Engineer: A phenylalanine on a strand of the target, endoribonuclease YbeY from the Parcubacteria group, lies against both CDR1 and CDR2 of our nanobody.

The target is: MPPFTLSTTIKNYPKQIPYETIKNDILGKRYSLSFTLVGKNRAQKINQTTRKKDYAPNVLSFPLDINCGEIVLCPEVARPEAKDFSLTKDGYIAFLFIHGLLHLKGYDHGDTMEKLERRYVSKYSLV

The starting binder is: QVQLQESGGGLVQPGGSLRLSCAASGRLDSVIAMSWFRQAPGKEREFVATASVVTGRTFYADSVQGRFTVSRDNAKNTVYLQMNSLKPEDTAVYYCAILKQIGEYRSQHYWGQGTQVTVSS

The two are predicted to dock like this:
């Protein structure tokens, strides 16, 4: 299996972010990640069918097995939220990707996850 | 309540093929994946293959990559495992599983009863 697959039905997403490098750094080269970028309607439908929620989320993570999983990210939802985190729109999308990776690694929200998020944001100079 | 019914196991010679099926029924809301695992005697259960319900993507353990193919029939809520070029080390009880999102931050596997696959001369 390819260790990293990026799929998208949208054109407008930050292409300069080193998604595979970050994924390898957090999850390792042997982890198989499917990263999918979707529009708002698709994100909402996924949230309804998987979590029974009627809003479009910014990011969802699905751990499928110890060594494989999925991240679904919606830039249309994410971009307006970036200012609340003092990040650029592209930087916030990268932050959400890192957030999803840490969930796939088994972290829950809390101090440890927040420290790791700051570490990776700093390491890759995300603004 | 989720019900999983595996079929298609059996005895086969090395190099042979088998096709496993697993029909899911009952409460199938919030299913995010349908998967195959296996357990050989004296060993821990190990991942074999999964098909994402969310994206349609498939994932395989390294030991079966290129030999096994997982697929789904959405209309029948059925997942299949096509096993080609079978080896004695593929001998195990094969379990079907589904993964359901059961809360905002939680998911759970539901397991079938298993079907025996034996690869022997």
């Amino acid at each position: 299996m390819p260790p990293f697959t990026l799929s998208t039905t949208i054109k407008n997403y930050p292409k300069q972010i080193p998604y595979e490098t970050i994924k390898n750094d957090i999850l390792g080269k042997r982890y198989s990640l499917s990263f999918t970028l979707v529009g708002k309607n698709r994100a909402q439908k996924i949230n309804q069918t998987t979590r029974k929620k009627d809003y479009a989320p910014n990011v969802l993570s699905f751990p499928l097995d110890i060594n494989c999983g999925e991240i679904v990210l919606c830039p249309e939802v994410a971009r307006p939220e970036a200012k609340d985190f003092s990040l650029t729109k592209d930087g916030y999308i990268a932050f959400l990707f890192i957030h999803g990776l840490l969930h796939l690694k088994g972290y829950d929200h809390g101090d440890t996850m927040e420290k790791l998020e700051r570490r990776y944001v700093s390491k890759y100079s995300l603004v | 309540q989720v019900q999983l019914q595996e079929s298609g196991g059996g005895l086969v010679q090395p190099g042979g093929s088998l096709r496993l099926s697993c029909a899911a029924s009952g409460r199938l809301d919030s299913v995010i994946a349908m998967s195959w695992f296996r357990q050989a005697p004296g060993k821990e259960r190990e991942f074999v293959a999964t098909a994402s319900v969310v994206t349609g993507r498939t994932f395989y353990a390294d030991s079966v990559q290129g030999r096994f193919t997982v697929s789904r029939d959405n209309a029948k809520n059925t997942v299949y495992l096509q096993m080609n070029s079978l080896k004695p080390e593929d001998t195990a009880v094969y379990y079907c599983a589904i993964l359901k999102q059961i809360g905002e931050y939680r998911s759970q596997h539901y397991w079938g009863q298993g079907t025996q696959v034996t690869v022997s001369s």

Analyst: That is target F62, numbering each chain sequentially rather than by an antibody scheme. All structures and binding outcomes here are computed predictions, not measurements.

Engineer: Binder L99, in CDR3, rests against target L64. What does L99→M do?

Analyst: The mutant is predicted to bind worse, so leucine stays. Methionine only grazes target P63 and L64, and its longer, flexible chain may fit this spot poorly.

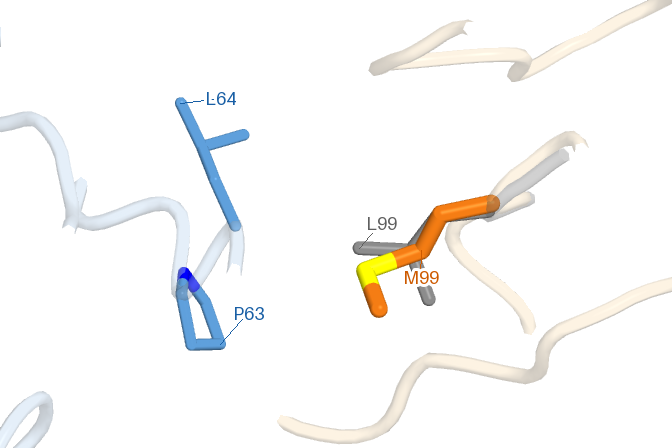
L99→M beside target P63 and L64, with the old side chain gray, the new one orange and target residues blue. Only one of the repeated predictions is pictured each time, with dashes for its possible hydrogen bonds; the text counts only contacts that most of the models share.

Engineer: Q101, also in CDR3, lies against T50 and R51 on a target helix. What about Q101→L?

Analyst: Predicted affinity is about the same, and the mutation is not kept. Leucine meets the same residues, suggesting the amide is dispensable, while binder S30 loses its contact with target T50.

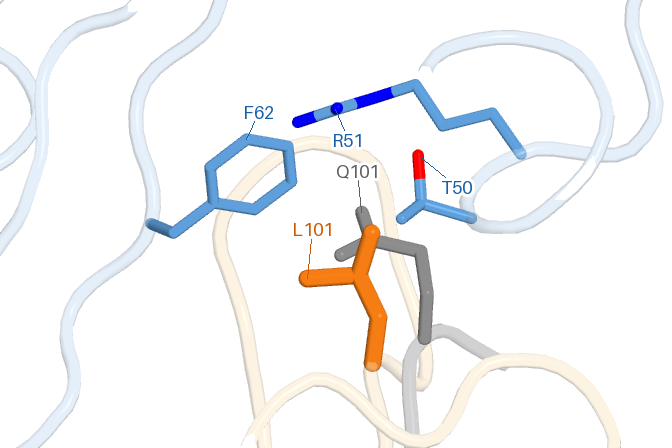
Q101→L with target T50, R51 and F62.

Engineer: In CDR1, D29 forms a salt bridge with target K52, and S30 touches target T50. Suppose we combine D29→F and S30→G?

Analyst: Predicted binding is far weaker. Phenylalanine reaches target T49 and K52 but cannot pair with the charge, and glycine hardly meets the helix. Either loss could contribute.

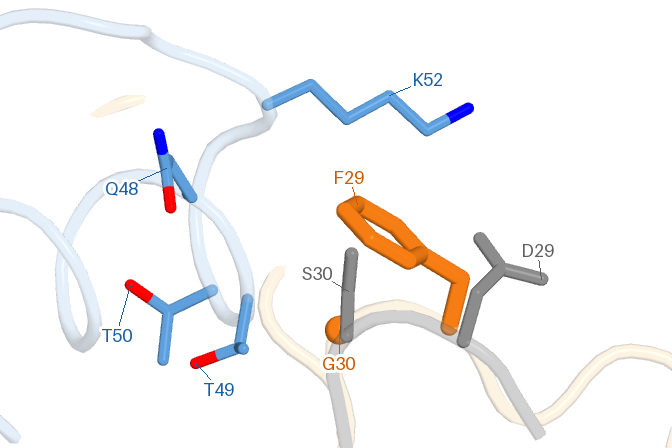
D29→F and S30→G with target Q48, T49, T50 and K52.

Engineer: I32 in CDR1 sits against target T50 and F62. How does I32→M fare?

Analyst: It scores far below the parent, with no reliable placement of the binder. Both side chains are hydrophobic, so isoleucine's branched shape probably matters.

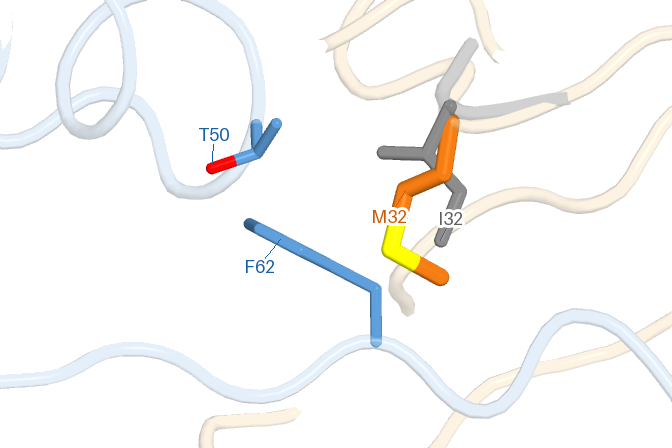
I32→M with target T50 and F62.

Engineer: The binder's own T50, in CDR2, contacts target L64, and Y105 in CDR3 contacts target H109. What happens with T50→D plus Y105→V?

Analyst: The pair is predicted to bind far worse, and its position is too uncertain to assign contacts. A charge beside leucine could be costly, as could losing the aromatic ring, but the effects cannot be separated.

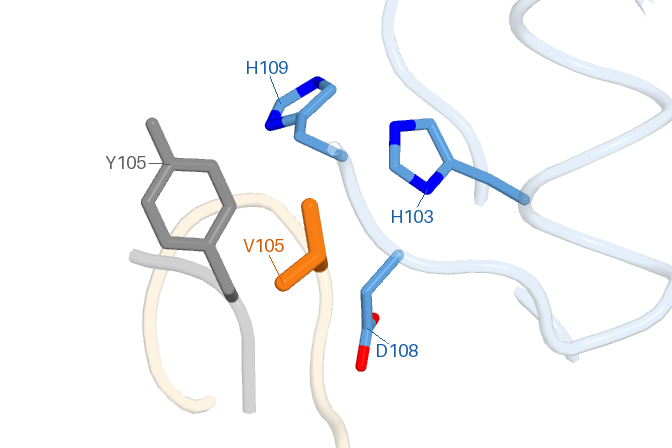
Y105→V, laid onto the parent's pose, with target H103, D108 and H109.

Engineer: E104 in CDR3 only brushes target R51 and Y55. And E104→P?

Analyst: It comes out level with the parent, which stays. Proline just skims target R51, so there seems little to lose here.

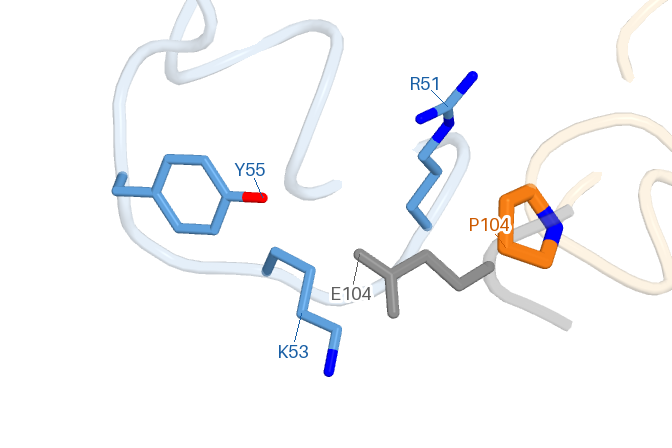
E104→P with target R51, K53 and Y55.

Engineer: Binder A33 in CDR1 and binder H109 in CDR3 each lightly touch target L64. What of A33→G with H109→N?

Analyst: Predicted affinity increases, and this becomes the parent. Neither new residue holds a steady target contact, so contacts don't explain the gain. Smaller side chains might let the loops settle, but neither mutation can be credited alone.

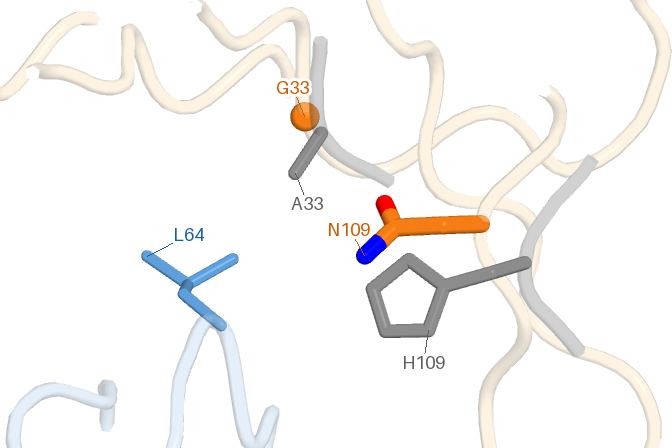
Binder A33→G and H109→N with target L64.

Engineer: Binder D29 still pairs with target K52 in this parent. What does D29→F do by itself?

Analyst: It falls far behind in the prediction and yields no dependable pose. The mutation is thus harmful even with binder S30 intact, plausibly because a bulky, neutral ring replaces a small acid beside lysine.

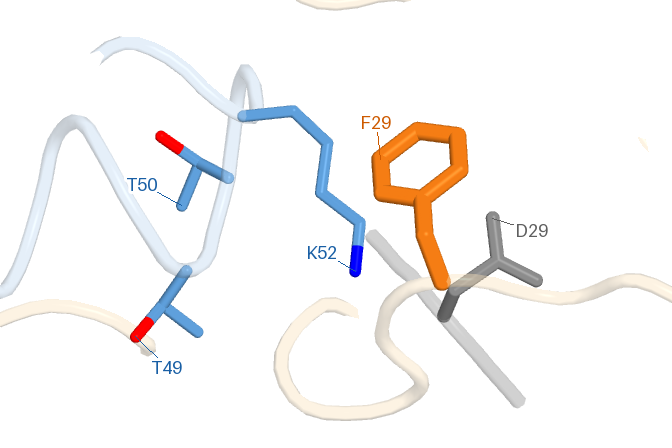
D29→F with target T49, T50 and K52.

Engineer: Binder Q101 now leans on target T50 and F62. How does Q101→L do here?

Analyst: This time it is predicted to bind better and is carried forward. Leucine spans target T50, R51 and F62, and binder R106 gains a salt bridge to target D108. The two retained mutations may have brought this position nearer the target's phenyl ring, where a nonpolar side chain is useful.

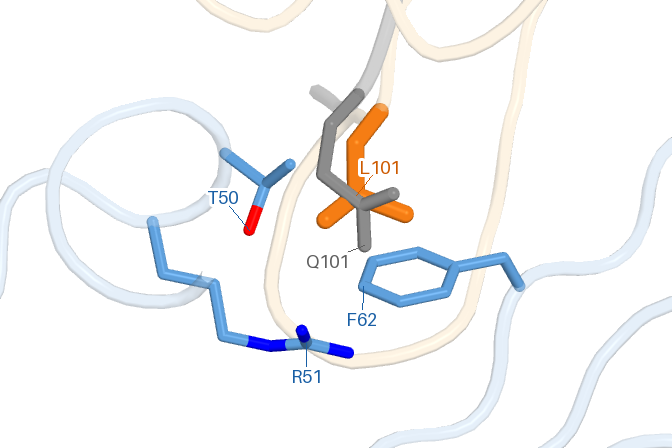
Q101→L beside target T50, R51 and F62.

Engineer: Binder L99 still sits against target L64. What about L99→V?

Analyst: The mutant scores above the parent and replaces it. Valine itself only grazes target P63 and L64, but binder I32 and S107 now rest on that proline. Methionine's contacts are similarly faint, so valine's advantage may be compactness that lets its neighbors approach.

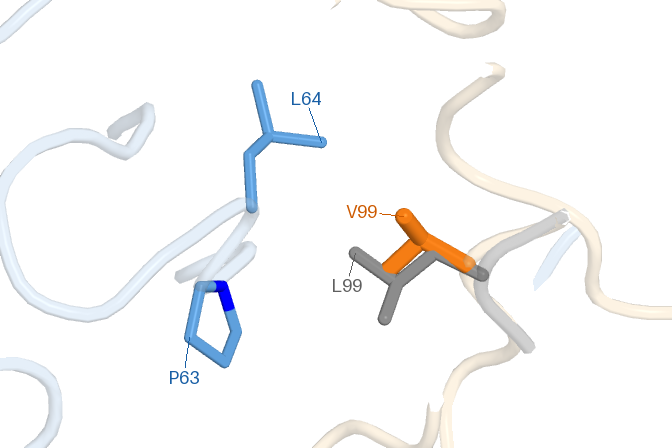
L99→V with target P63 and L64.

Engineer: Binder D29 now touches target K52 without a salt bridge, and binder L101 covers target T50, R51 and F62. What if D29→F accompanies L101→E?

Analyst: Predicted affinity decreases. Phenylalanine lies along target T50, R51 and K52, and glutamate forms a salt bridge with that arginine. However, binder positions 30, 32 and 101 lose contacts with target T50, and binder S107 loses its packing against target P63. Those losses may outweigh the charge pair, though neither mutation is isolated.

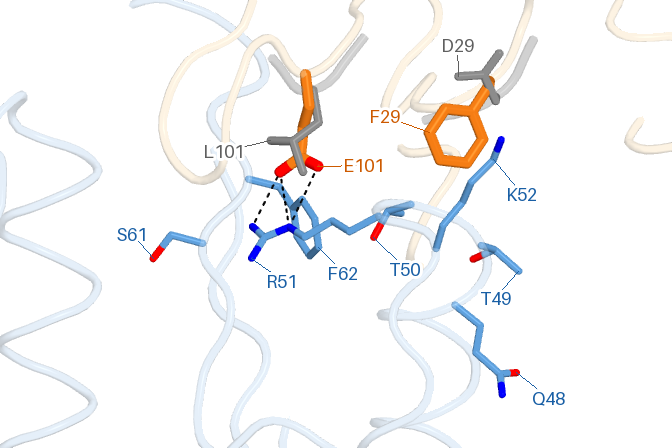
L101→E and D29→F with target residues including T50, R51, K52 and F62.

Engineer: In the current parent, binder E104 has salt bridges to target R51 and K53. How does E104→G compare?

Analyst: Predicted binding is essentially unchanged, so glutamate stays. Glycine makes a backbone hydrogen bond to target R51. That may compensate, or the salt bridges may be worth little in water.

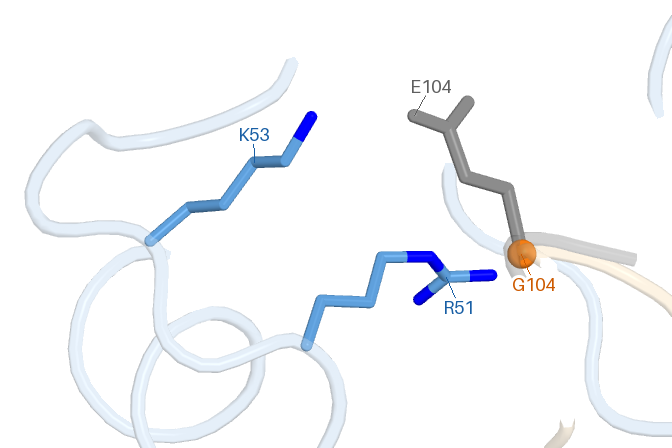
E104→G with target R51 and K53.

Engineer: T58 in CDR2 scarcely reaches target M1. What does T58→R give?

Analyst: It roughly ties in the prediction and is not adopted. Arginine's contact with target M1 is just as marginal, probably leaving its charge without a partner.

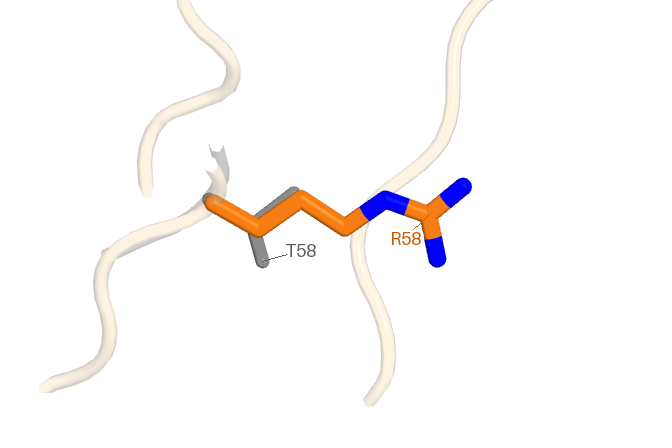
T58→R, with no target residue close enough to draw.

Engineer: S107 in CDR3 touches target P63 and hydrogen-bonds to its backbone. And S107→F?

Analyst: It scores about the same, and serine remains. The ring lies against target P63 and D65, and binder V99 gains packing with target L64. The added contact may simply offset the lost hydrogen bond.

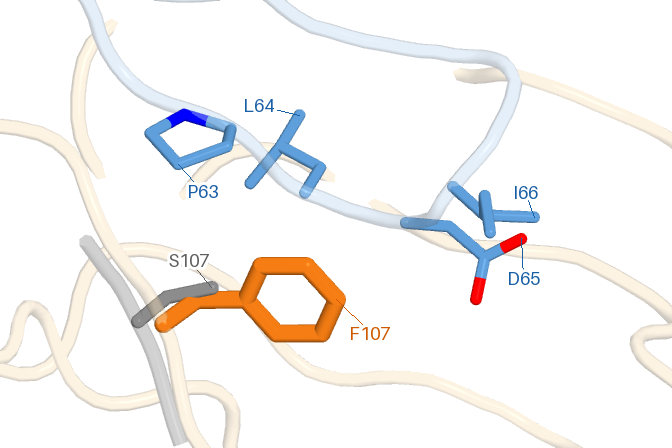
S107→F with target P63, L64, D65 and I66.

Engineer: Binder T58 brushes target M1, while G103 in CDR3 has no stable contact. What about T58→E with G103→T?

Analyst: Predicted affinity holds steady, and the parent is retained. Neither new residue engages the target consistently, suggesting both are peripheral, although binder S107 loses its packing against target P63.

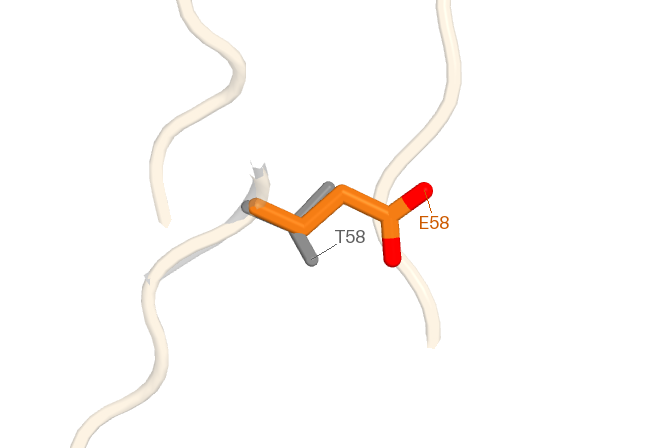
T58→E, with no target residue near enough to show.

Engineer: Which design leads overall?

Analyst: The one carrying A33→G, L99→V, Q101→L and H109→N. It is predicted to bind far better than the start, with a confidently modeled interface.

Its sequence is: QVQLQESGGGLVQPGGSLRLSCAASGRLDSVIGMSWFRQAPGKEREFVATASVVTGRTFYADSVQGRFTVSRDNAKNTVYLQMNSLKPEDTAVYYCAIVKLIGEYRSQNYWGQGTQVTVSS

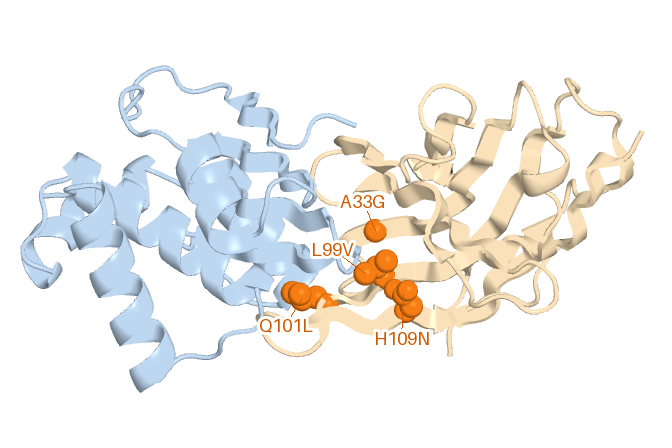
The whole final complex, with the target pale blue, the binder pale orange and side chains that differ from the start as orange spheres.

Engineer: So what does this target want from a binder?

Analyst: The predictions favor branched, nonpolar side chains around target T50, F62, P63 and L64: isoleucine at binder position 32, leucine at 101 and a compact valine at 99, supported by the binder's G33 and N109 pair.

In the model, binder F59 also covers the target's strands, binder S52 and T55 hydrogen-bond to target E70, and binder Y105 meets target H103 and H109, though no mutant isolates their contributions. Binder positions 58, 103, 104 and 107 tolerate the substitutions tried without predicted gain.

The predictions favor keeping aspartate at binder 29, beside target K52. They argue against phenylalanine there, methionine at binder 32 or 99, and combining binder T50→D with Y105→V.